# Shaping a nanobody against Holdemania Prp

The surface that this nanobody covers on Prp, a ribosomal processing cysteine protease from Holdemania, consists of a helix, a strand and the loop that joins them. It is largely polar, with several acidic side chains and exposed backbone groups available for hydrogen bonding.

Target sequence: MIRIKLTERQGKAETLLAEGHAGYAEMGQDLVCAGVSCITIGTNNALDELAPGTFQSETREGYLKIRILNLDDPTAQLVLRTAWIQLQTIAESYPEFIKLKKQEV

Starting nanobody (VHH) sequence: QVQLVESGGGLVQAGGSLRLSCAASGLVAYLLVVAWFRRAPGKEREFVAAIRWNTERTYYADSVKGRFTISRDHAKNTVSLQMNSLRPEDTAVYYCAAANTWTYAGRIYPEGYQYWGQGTRVTVSA

Structure prediction before any mutation:
């Protein structure tokens, strides 16, 4: 099971947290893992290229956290919100392998 | 775990060049940044240069900008520091550092890095 959480502050995206693994036992799990990794790692890289200095991140096996430090940066918001929409697209097709939660703080 | 091993230090005349190398091994797939720091005698570690592991975006201390170049060799998981136009004040022990955390402001502080090499000595004679 992969769990994705988007934290918002006053309607602005602040933190994207991705945790968990799909196992090797089922083909759908492998496909979901690959798609989620592409979106999350790609978003980290996109922020680094397009909105440098606006964010922090932390990685480990089965874990990626991205936090926007400058919430008013329009490029950082666009990149992070795009990632959320792409993850929702996966979750619509594979609801048994990925759960999404949005939380206002 | 990530292990870092520096090499390439030595004695060089002012105006000369030297290339340092940092070999990274272990769980390198999760690295976000590799940096070089240096420590001159009687001083604290100071930031020299950093490279983002995946995008290879580079950052330099003002004192070395235009003279030093940090780069990554993907095939060998090595990060290099090409040091040109060396000056006596560049004399220091140079340390390779890496992290699986990233913030722009924290890139210049040793506390932002979890993995460290043993250091390699660079001496620049007048």
């Amino acid at each position: 099971m992969i769990r994705i959480k988007l934290t918002e502050r006053q309607g602005k995206a602040e933190t994207l947290l991705a945790e968990g693994h799909a196992g090797y036992a089922e083909m759908g799990q492998d496909l979901v893992c690959a798609g989620v990794s592409c979106i999350t790692i790609g978003t980290n890289n996109a922020l680094d290229e397009l909105a440098p200095g606006t964010f922090q991140s932390e990685t480990r096996e089965g874990y990626l956290k991205i936090r926007i430090l400058n919430l008013d940066d329009p490029t950082a918001q666009l990149v992070l919100r795009t990632a959320w929409i792409q993850l929702q697209t996966i979750a619509e097709s594979y609801p048994e392998f990925i759960k999404l939660k949005k939380q206002e703080v | 775990q990530v292990q870092l091993v520096e090499s390439g230090g030595g004695l060089v005349q002012a105006g000369g060049s030297l290339r340092l190398s940092c070999a990274a091994s272990g769980l390198v797939a999760y690295l976000l940044v590799v940096a070089w720091f240096r420590r001159a005698p009687g001083k604290e570690r100071e930031f020299v240069a950093a490279i983002r592991w995946n995008t290879e975006r580079t950052y330099y201390a003002d004192s070395v900008k235009g003279r030093f170049t940090i780069s990554r060799d993907h095939a060998k998981n090595t990060v290099s520091l090409q040091m040109n136009s060396l000056r006596p004040e560049d004399t220091a022990v140079y340390y390779c550092a890496a992290a699986n955390t990233w913030t722009y402001a924290g890139r210049i502080y040793p506390e932002g890095y979890q993995y460290w090499g043993q250091g390699t000595r660079v001496t620049v004679s007048a």

Residues are numbered sequentially along each chain, not by an antibody scheme. Every structure and effect described here comes from computation, not measurement.

On the target, the helix presents I41, N44, N45, D48 and E49, the loop holds P52 and G53, and the strand runs from F55 to R60, followed by E61. The nanobody brings all three of its binding loops, or CDRs, to this surface. CDR1 lies against the far end of the strand, CDR2 covers the helix and part of the loop, and CDR3 pairs with the strand backbone to backbone.

Each candidate carries one or more mutations in the binder and is compared with the reference, the best design so far. The starting nanobody is the first reference.

## 1. R57->M

The mutation R57->M in CDR2 decreases predicted affinity. In the reference, binder R57 rests against target P52, whereas the methionine candidate has no reliably modelled position on the target. Methionine is long and flexible like arginine but uncharged, so length and flexibility alone appear insufficient here.

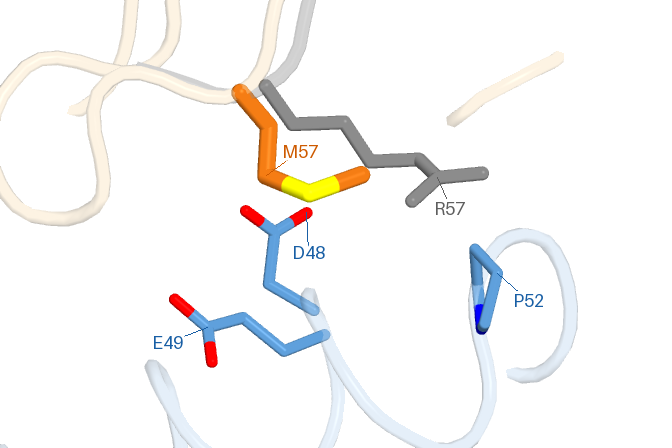
Binder mutation R57->M, with the old side chain in gray, the new one in orange, and target D48, E49 and P52 in blue. Throughout, dashed lines are the polar contacts of just the one model drawn; the text goes by what most predictions agree on, which may be fewer bonds.

## 2. L32->V

With L32->V in CDR1, computed binding goes down. Binder L32 lies against S57 and T59 of the target strand, and with valine the arrangement of the complex becomes uncertain. Valine is shorter and branches closer to the backbone, so it may fail to reach the strand.

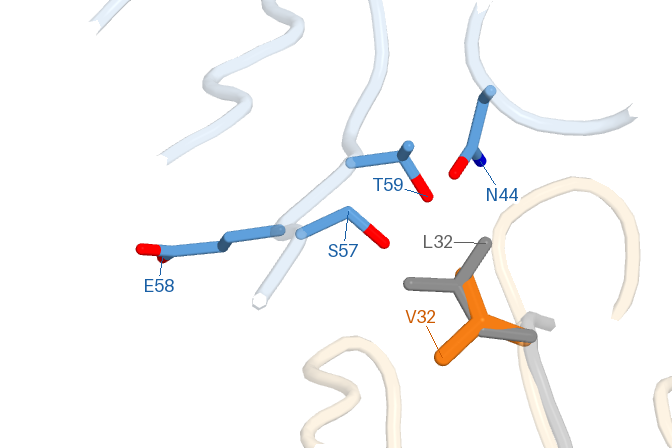
Binder mutation L32->V beside target N44, S57, E58 and T59.

## 3. R57->S

Predicted affinity decreases for R57->S in CDR2. Serine is probably too small to replace the contact that arginine makes with target P52. This remains an inference, because the candidate yields no dependable complex to inspect.

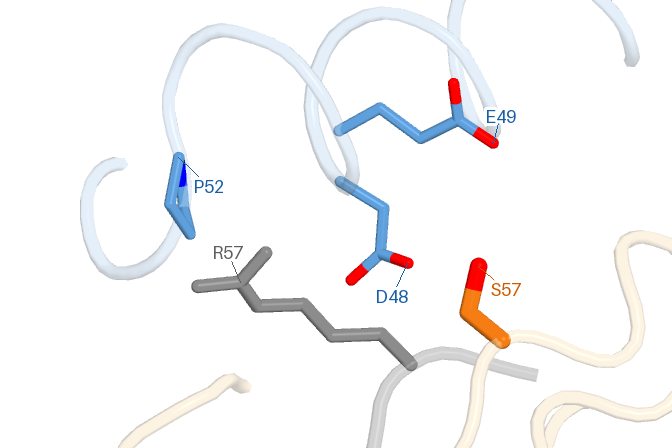
Binder mutation R57->S near target D48, E49 and P52.

## 4. Y30->N

The CDR1 mutation Y30->N sends computed binding sharply down. Binder Y30 makes a backbone hydrogen bond to target T59 and leans on target R60 and E61. The asparagine candidate cannot be placed with confidence. Since a backbone bond does not in principle require tyrosine, the likelier loss is the broad ring, which suits the long aliphatic stems of arginine and glutamate.

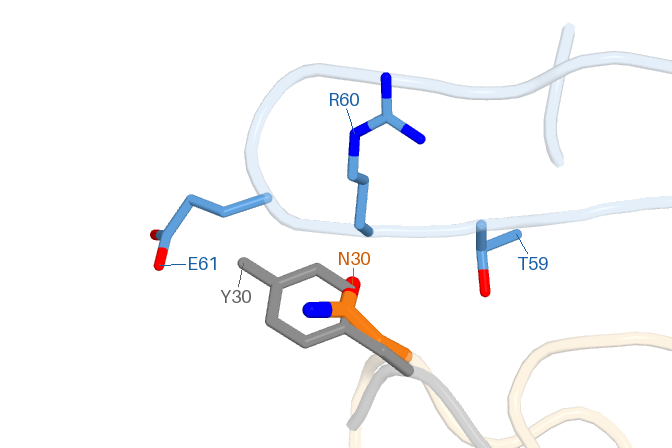
Binder mutation Y30->N with target T59, R60 and E61.

## 5. Y104->T

For Y104->T in CDR3, predicted affinity decreases. Binder Y104 covers target G53, where the absence of a side chain leaves the loop backbone accessible. No trustworthy geometry emerges for threonine, which may be too short to span the gap to this loop.

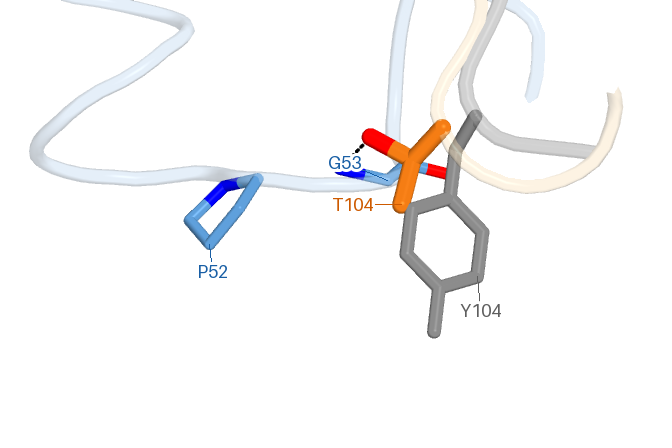
Binder mutation Y104->T next to target P52 and G53.

## 6. T103->V

Computed binding goes down with T103->V in CDR3. Binder T103 only grazes target F55, Q56 and L69, and the valine candidate has no clear binding mode. The two side chains have nearly the same shape, which suggests a role for the hydroxyl, but these faint contacts do not explain the result.

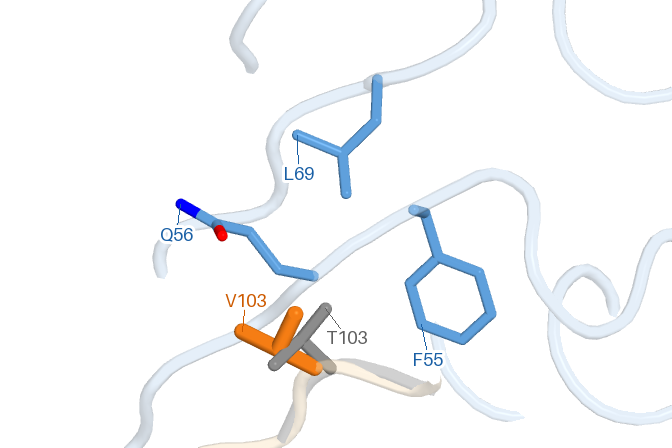
Binder mutation T103->V with target F55, Q56 and L69.

## 7. W102->T

W102->T in CDR3 greatly decreases predicted affinity. Binder W102 sits against target F55 while its backbone hydrogen bonds to the backbone of target S57. With threonine, the placement of the nanobody is unreliable. The large indole ring plausibly supplies nonpolar contact and steadies the backbone pairing, which a small side chain would do poorly.

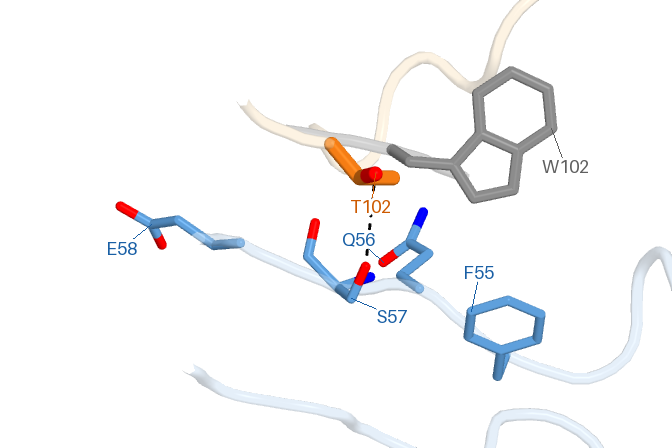
Binder mutation W102->T along target F55, Q56, S57 and E58.

## 8. Y104->E

With Y104->E in CDR3, predicted affinity increases. Binder E104 keeps the contact that tyrosine has with target G53 and adds a hydrogen bond to that residue's backbone. A carboxylate is a good acceptor for a backbone NH, and glutamate reaches farther than threonine, which may explain why the two replacements fare differently. This candidate becomes the reference, and E104 is carried forward.

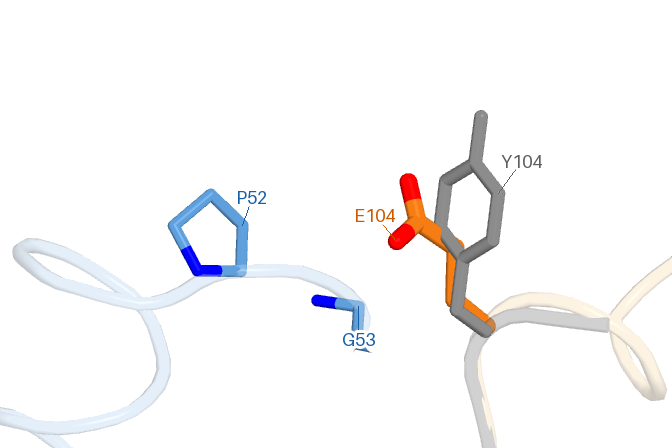
Binder mutation Y104->E next to target P52 and G53.

## 9. R52->L

Computed binding goes far down when CDR2 carries R52->L. Binder R52 lies against D48 on the target helix and forms a salt bridge with it. The leucine candidate gives no credible complex. Leucine can offer the aspartate neither a positive charge nor a hydrogen bond, so losing the ion pair is a likely cause.

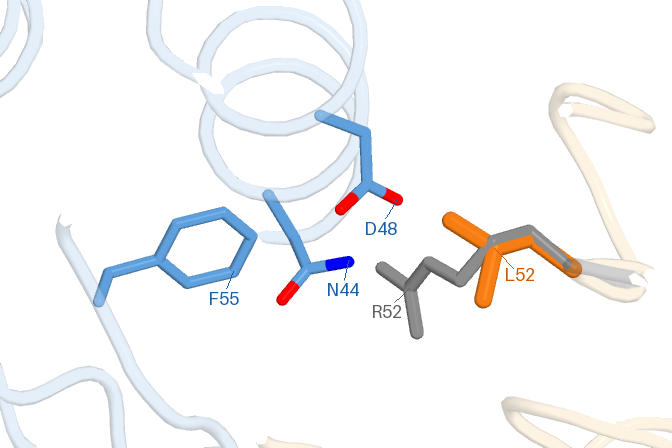
Binder mutation R52->L with target N44, D48 and F55.

## 10. R57->Y

The mutation R57->Y in CDR2 brings a large decrease in predicted affinity. Arginine touches target P52 in the reference, but the contacts of tyrosine cannot be assigned with any certainty. A rigid, bulky ring may fit poorly where the target helix turns into the loop.

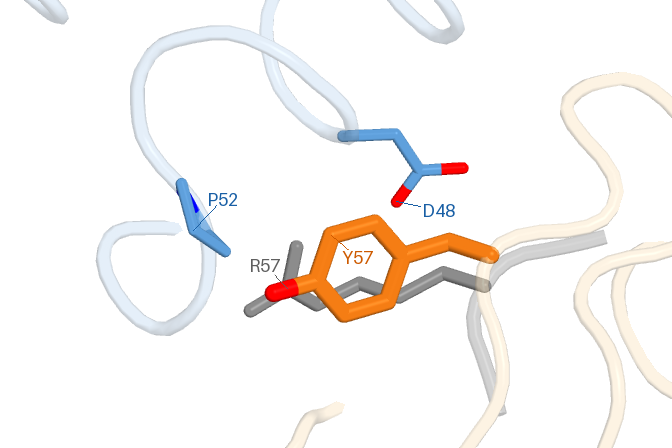
Binder mutation R57->Y near target D48 and P52.

## 11. W102->V

With W102->V in CDR3, computed binding goes down steeply. The tryptophan's contact with target F55 and backbone pairing with target S57 give way to an ill-defined complex. Valine is nonpolar but small, so hydrophobic character without a broad surface seems inadequate.

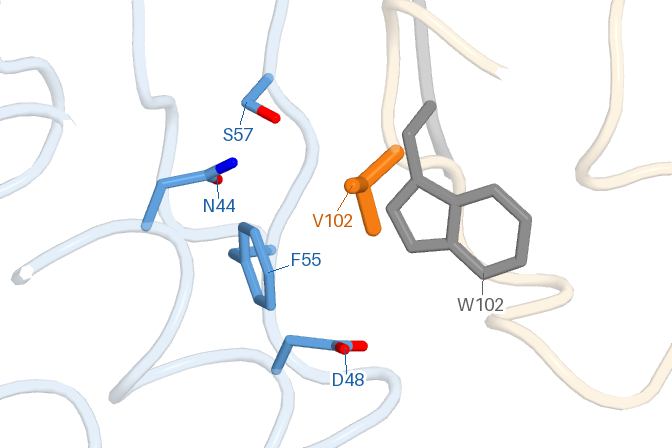
Binder mutation W102->V among target N44, D48, F55 and S57.

## 12. W102->N

Predicted affinity decreases greatly for W102->N in CDR3. Asparagine could in principle hydrogen bond to the polar residues around target F55, yet no convincing arrangement results. Together with threonine and valine, this points to a need for the size or aromatic face that tryptophan presents to F55.

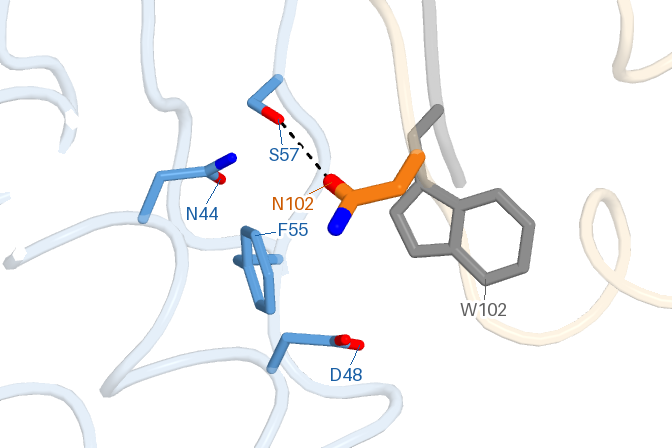
Binder mutation W102->N among target N44, D48, F55 and S57.

## 13. T101->Q

T101->Q in CDR3 leaves computed binding essentially unchanged. Binder T101 rests on target E58, while glutamine only brushes target S57 and E58. Loosening this contact has little effect, which suggests that the side chain contributes little. The reference keeps T101.

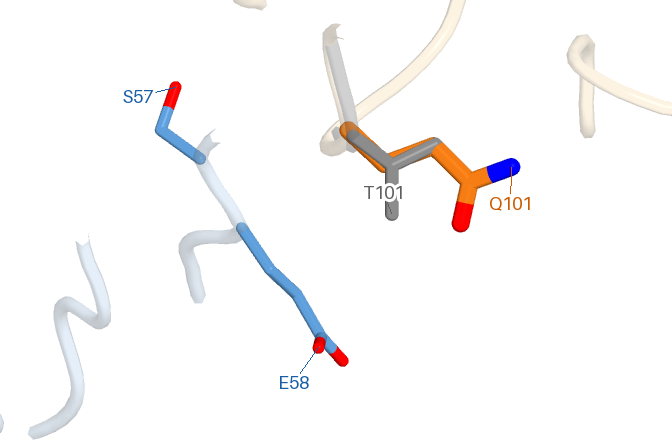
Binder mutation T101->Q beside target S57 and E58.

## 14. R57->I and Y59->H

When R57->I and Y59->H are made together in CDR2, computed binding goes up. Binder position 57 changes partners: arginine touches target P52, whereas isoleucine lies against D48 and E49 on the helix, perhaps fitting the carbon portions of those acidic residues. Binder position 59 has no persistent target contact as either tyrosine or histidine.

The visible change is at position 57, but H59 could act indirectly, and neither mutation is tested alone. Both pass into the new reference.

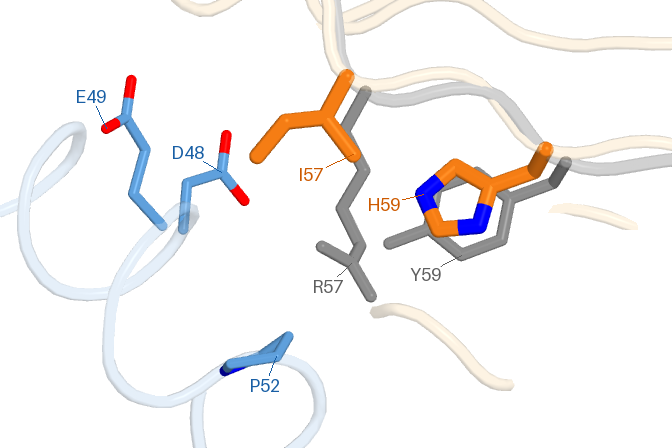
Binder mutations R57->I and Y59->H with target D48, E49 and P52.

## 15. R52->P

The CDR2 mutation R52->P decreases predicted affinity sharply. Proline cannot reproduce the arginine's salt bridge to target D48, and the candidate's position on the target is unresolved. Proline may also distort the binder backbone, but the large loss with leucine suggests that removing the arginine is damaging enough.

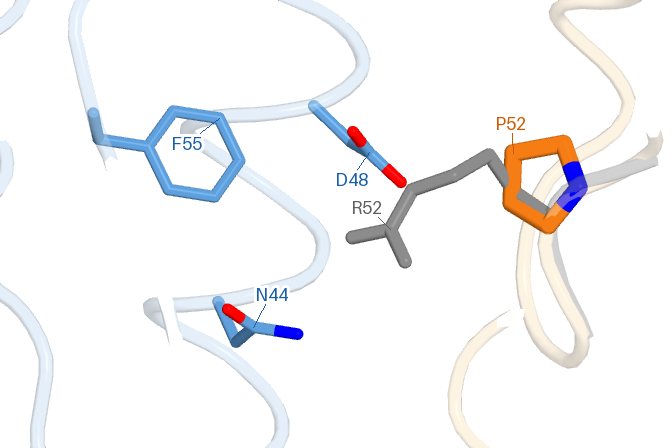
Binder mutation R52->P, with the candidate superimposed on the reference pose, near target N44, D48 and F55.

## 16. I57->L

Computed binding goes down with I57->L in CDR2. Both isomers lie against target D48 and E49, so the contact partners do not explain the difference. Isoleucine branches nearer the backbone, which may give a closer fit or a steadier local conformation. The reference retains I57.

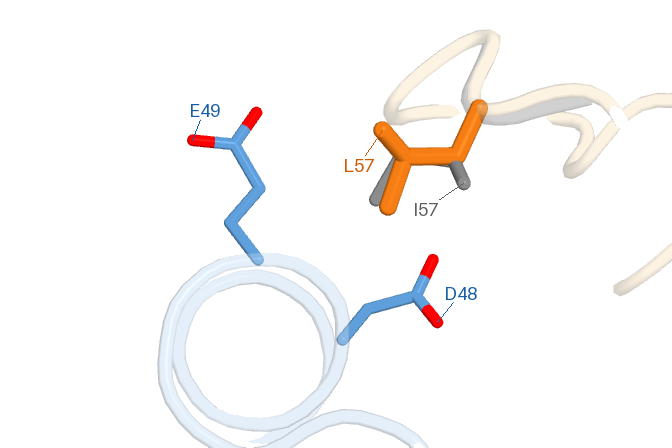
Binder mutation I57->L beside target D48 and E49.

## 17. N54->S and W102->V

Combining N54->S in CDR2 with W102->V in CDR3 produces a large decrease in predicted affinity. In the reference, binder N54 just skims target I41 and N45, while W102 engages target F55 and S57. The double mutant has no dependable placement. W102->V alone causes a large loss in candidate 11 and could account for this one, so the effect of N54->S remains unknown.

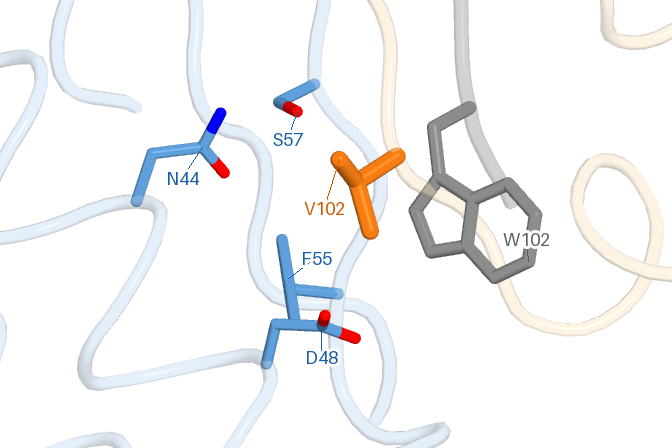
Binder mutation W102->V with target N44, D48, F55 and S57.

## 18. L32->Q

For L32->Q in CDR1, predicted affinity increases. Leucine simply rests against target S57 and T59, whereas glutamine hydrogen bonds to both and to N44 on the helix. Its amide can donate and accept hydrogen bonds, which probably suits this polar patch better than leucine or the shorter valine.

Nearby, binder Y30 gains close contact with target T59, and binder N100 loses a hydrogen bond to the T59 backbone, although their main chains stay paired. Q32 joins the reference.

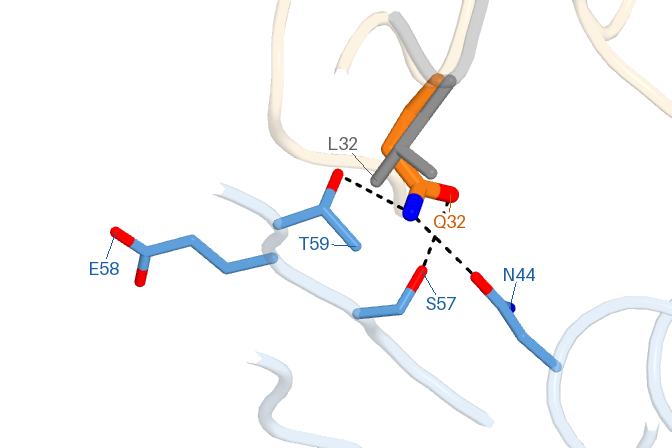
Binder mutation L32->Q beside target N44, S57, E58 and T59.

## 19. I57->R and E104->Y

With I57->R in CDR2 and E104->Y in CDR3, both returns to starting residues, computed binding goes far down. Binder R57 hydrogen bonds to the backbone of target D48 and E49, replacing the isoleucine's packing. Binder Y104 still touches target G53 but lacks the glutamate's hydrogen bond, and binder N100 regains its bond to the target T59 backbone.

The added hydrogen bonds apparently do not make up for what is lost, though the cost cannot be divided between the two mutations. The reference keeps I57 and E104.

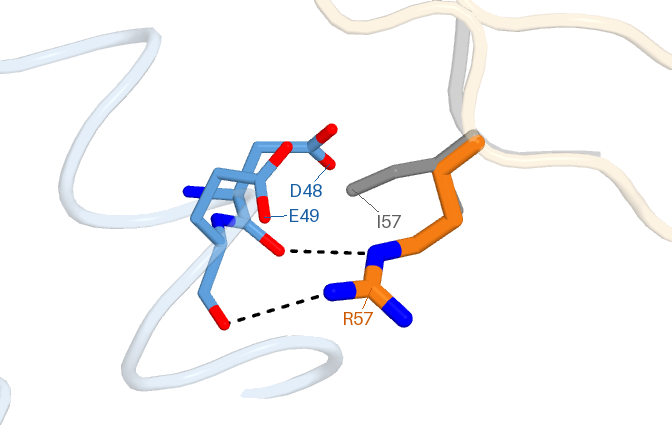
Binder mutation I57->R beside target D48 and E49.

## The final design and what the target wants

The best design overall is candidate 18, which carries L32->Q, R57->I, Y59->H and Y104->E. Its predicted affinity is far higher than that of the starting nanobody, and its interface is modelled with confidence.

Final sequence: QVQLVESGGGLVQAGGSLRLSCAASGLVAYLQVVAWFRRAPGKEREFVAAIRWNTEITHYADSVKGRFTISRDHAKNTVSLQMNSLRPEDTAVYYCAAANTWTEAGRIYPEGYQYWGQGTRVTVSA

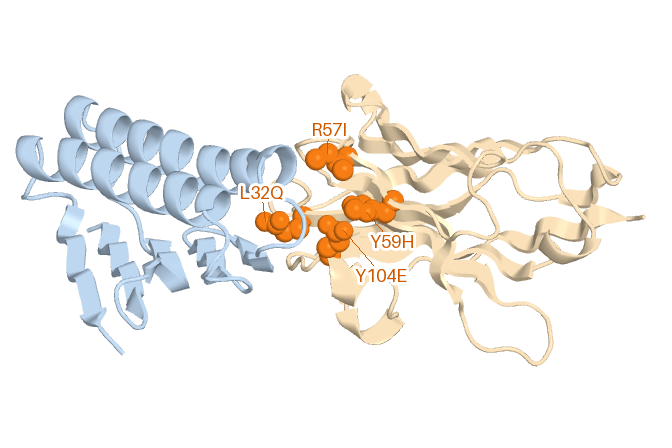
The whole final complex, with the target in pale blue, the binder in pale orange, and the side chains that differ from the start as orange spheres.

Along the target strand, the predictions favor backbone pairing supported by large aromatic side chains. Binder N100 and W102 pair with target T59 and S57, W102 covers target F55, and binder Y30 lies across target T59, R60 and E61. Threonine is preferred to valine at binder position 103, which meets target Q56 in the final design, while position 101 accepts threonine or glutamine.

On the helix, the predictions favor arginine at binder position 52 for a salt bridge with target D48, which also takes a hydrogen bond from binder T55. Isoleucine is the favored residue at binder position 57, in the company of H59, and lies against target D48 and E49. At the remaining polar sites, long hydrogen-bonding side chains do best: binder Q32 links target N44, S57 and T59, and binder E104 reaches the backbone of target G53.

The predictions argue against small replacements for binder Y30 or W102, removal of R52, short side chains at positions 32 and 104, and tyrosine at position 57. Even a swap as conservative as isoleucine to leucine at position 57 lowers computed binding, so side-chain shape deserves as much attention as chemical class.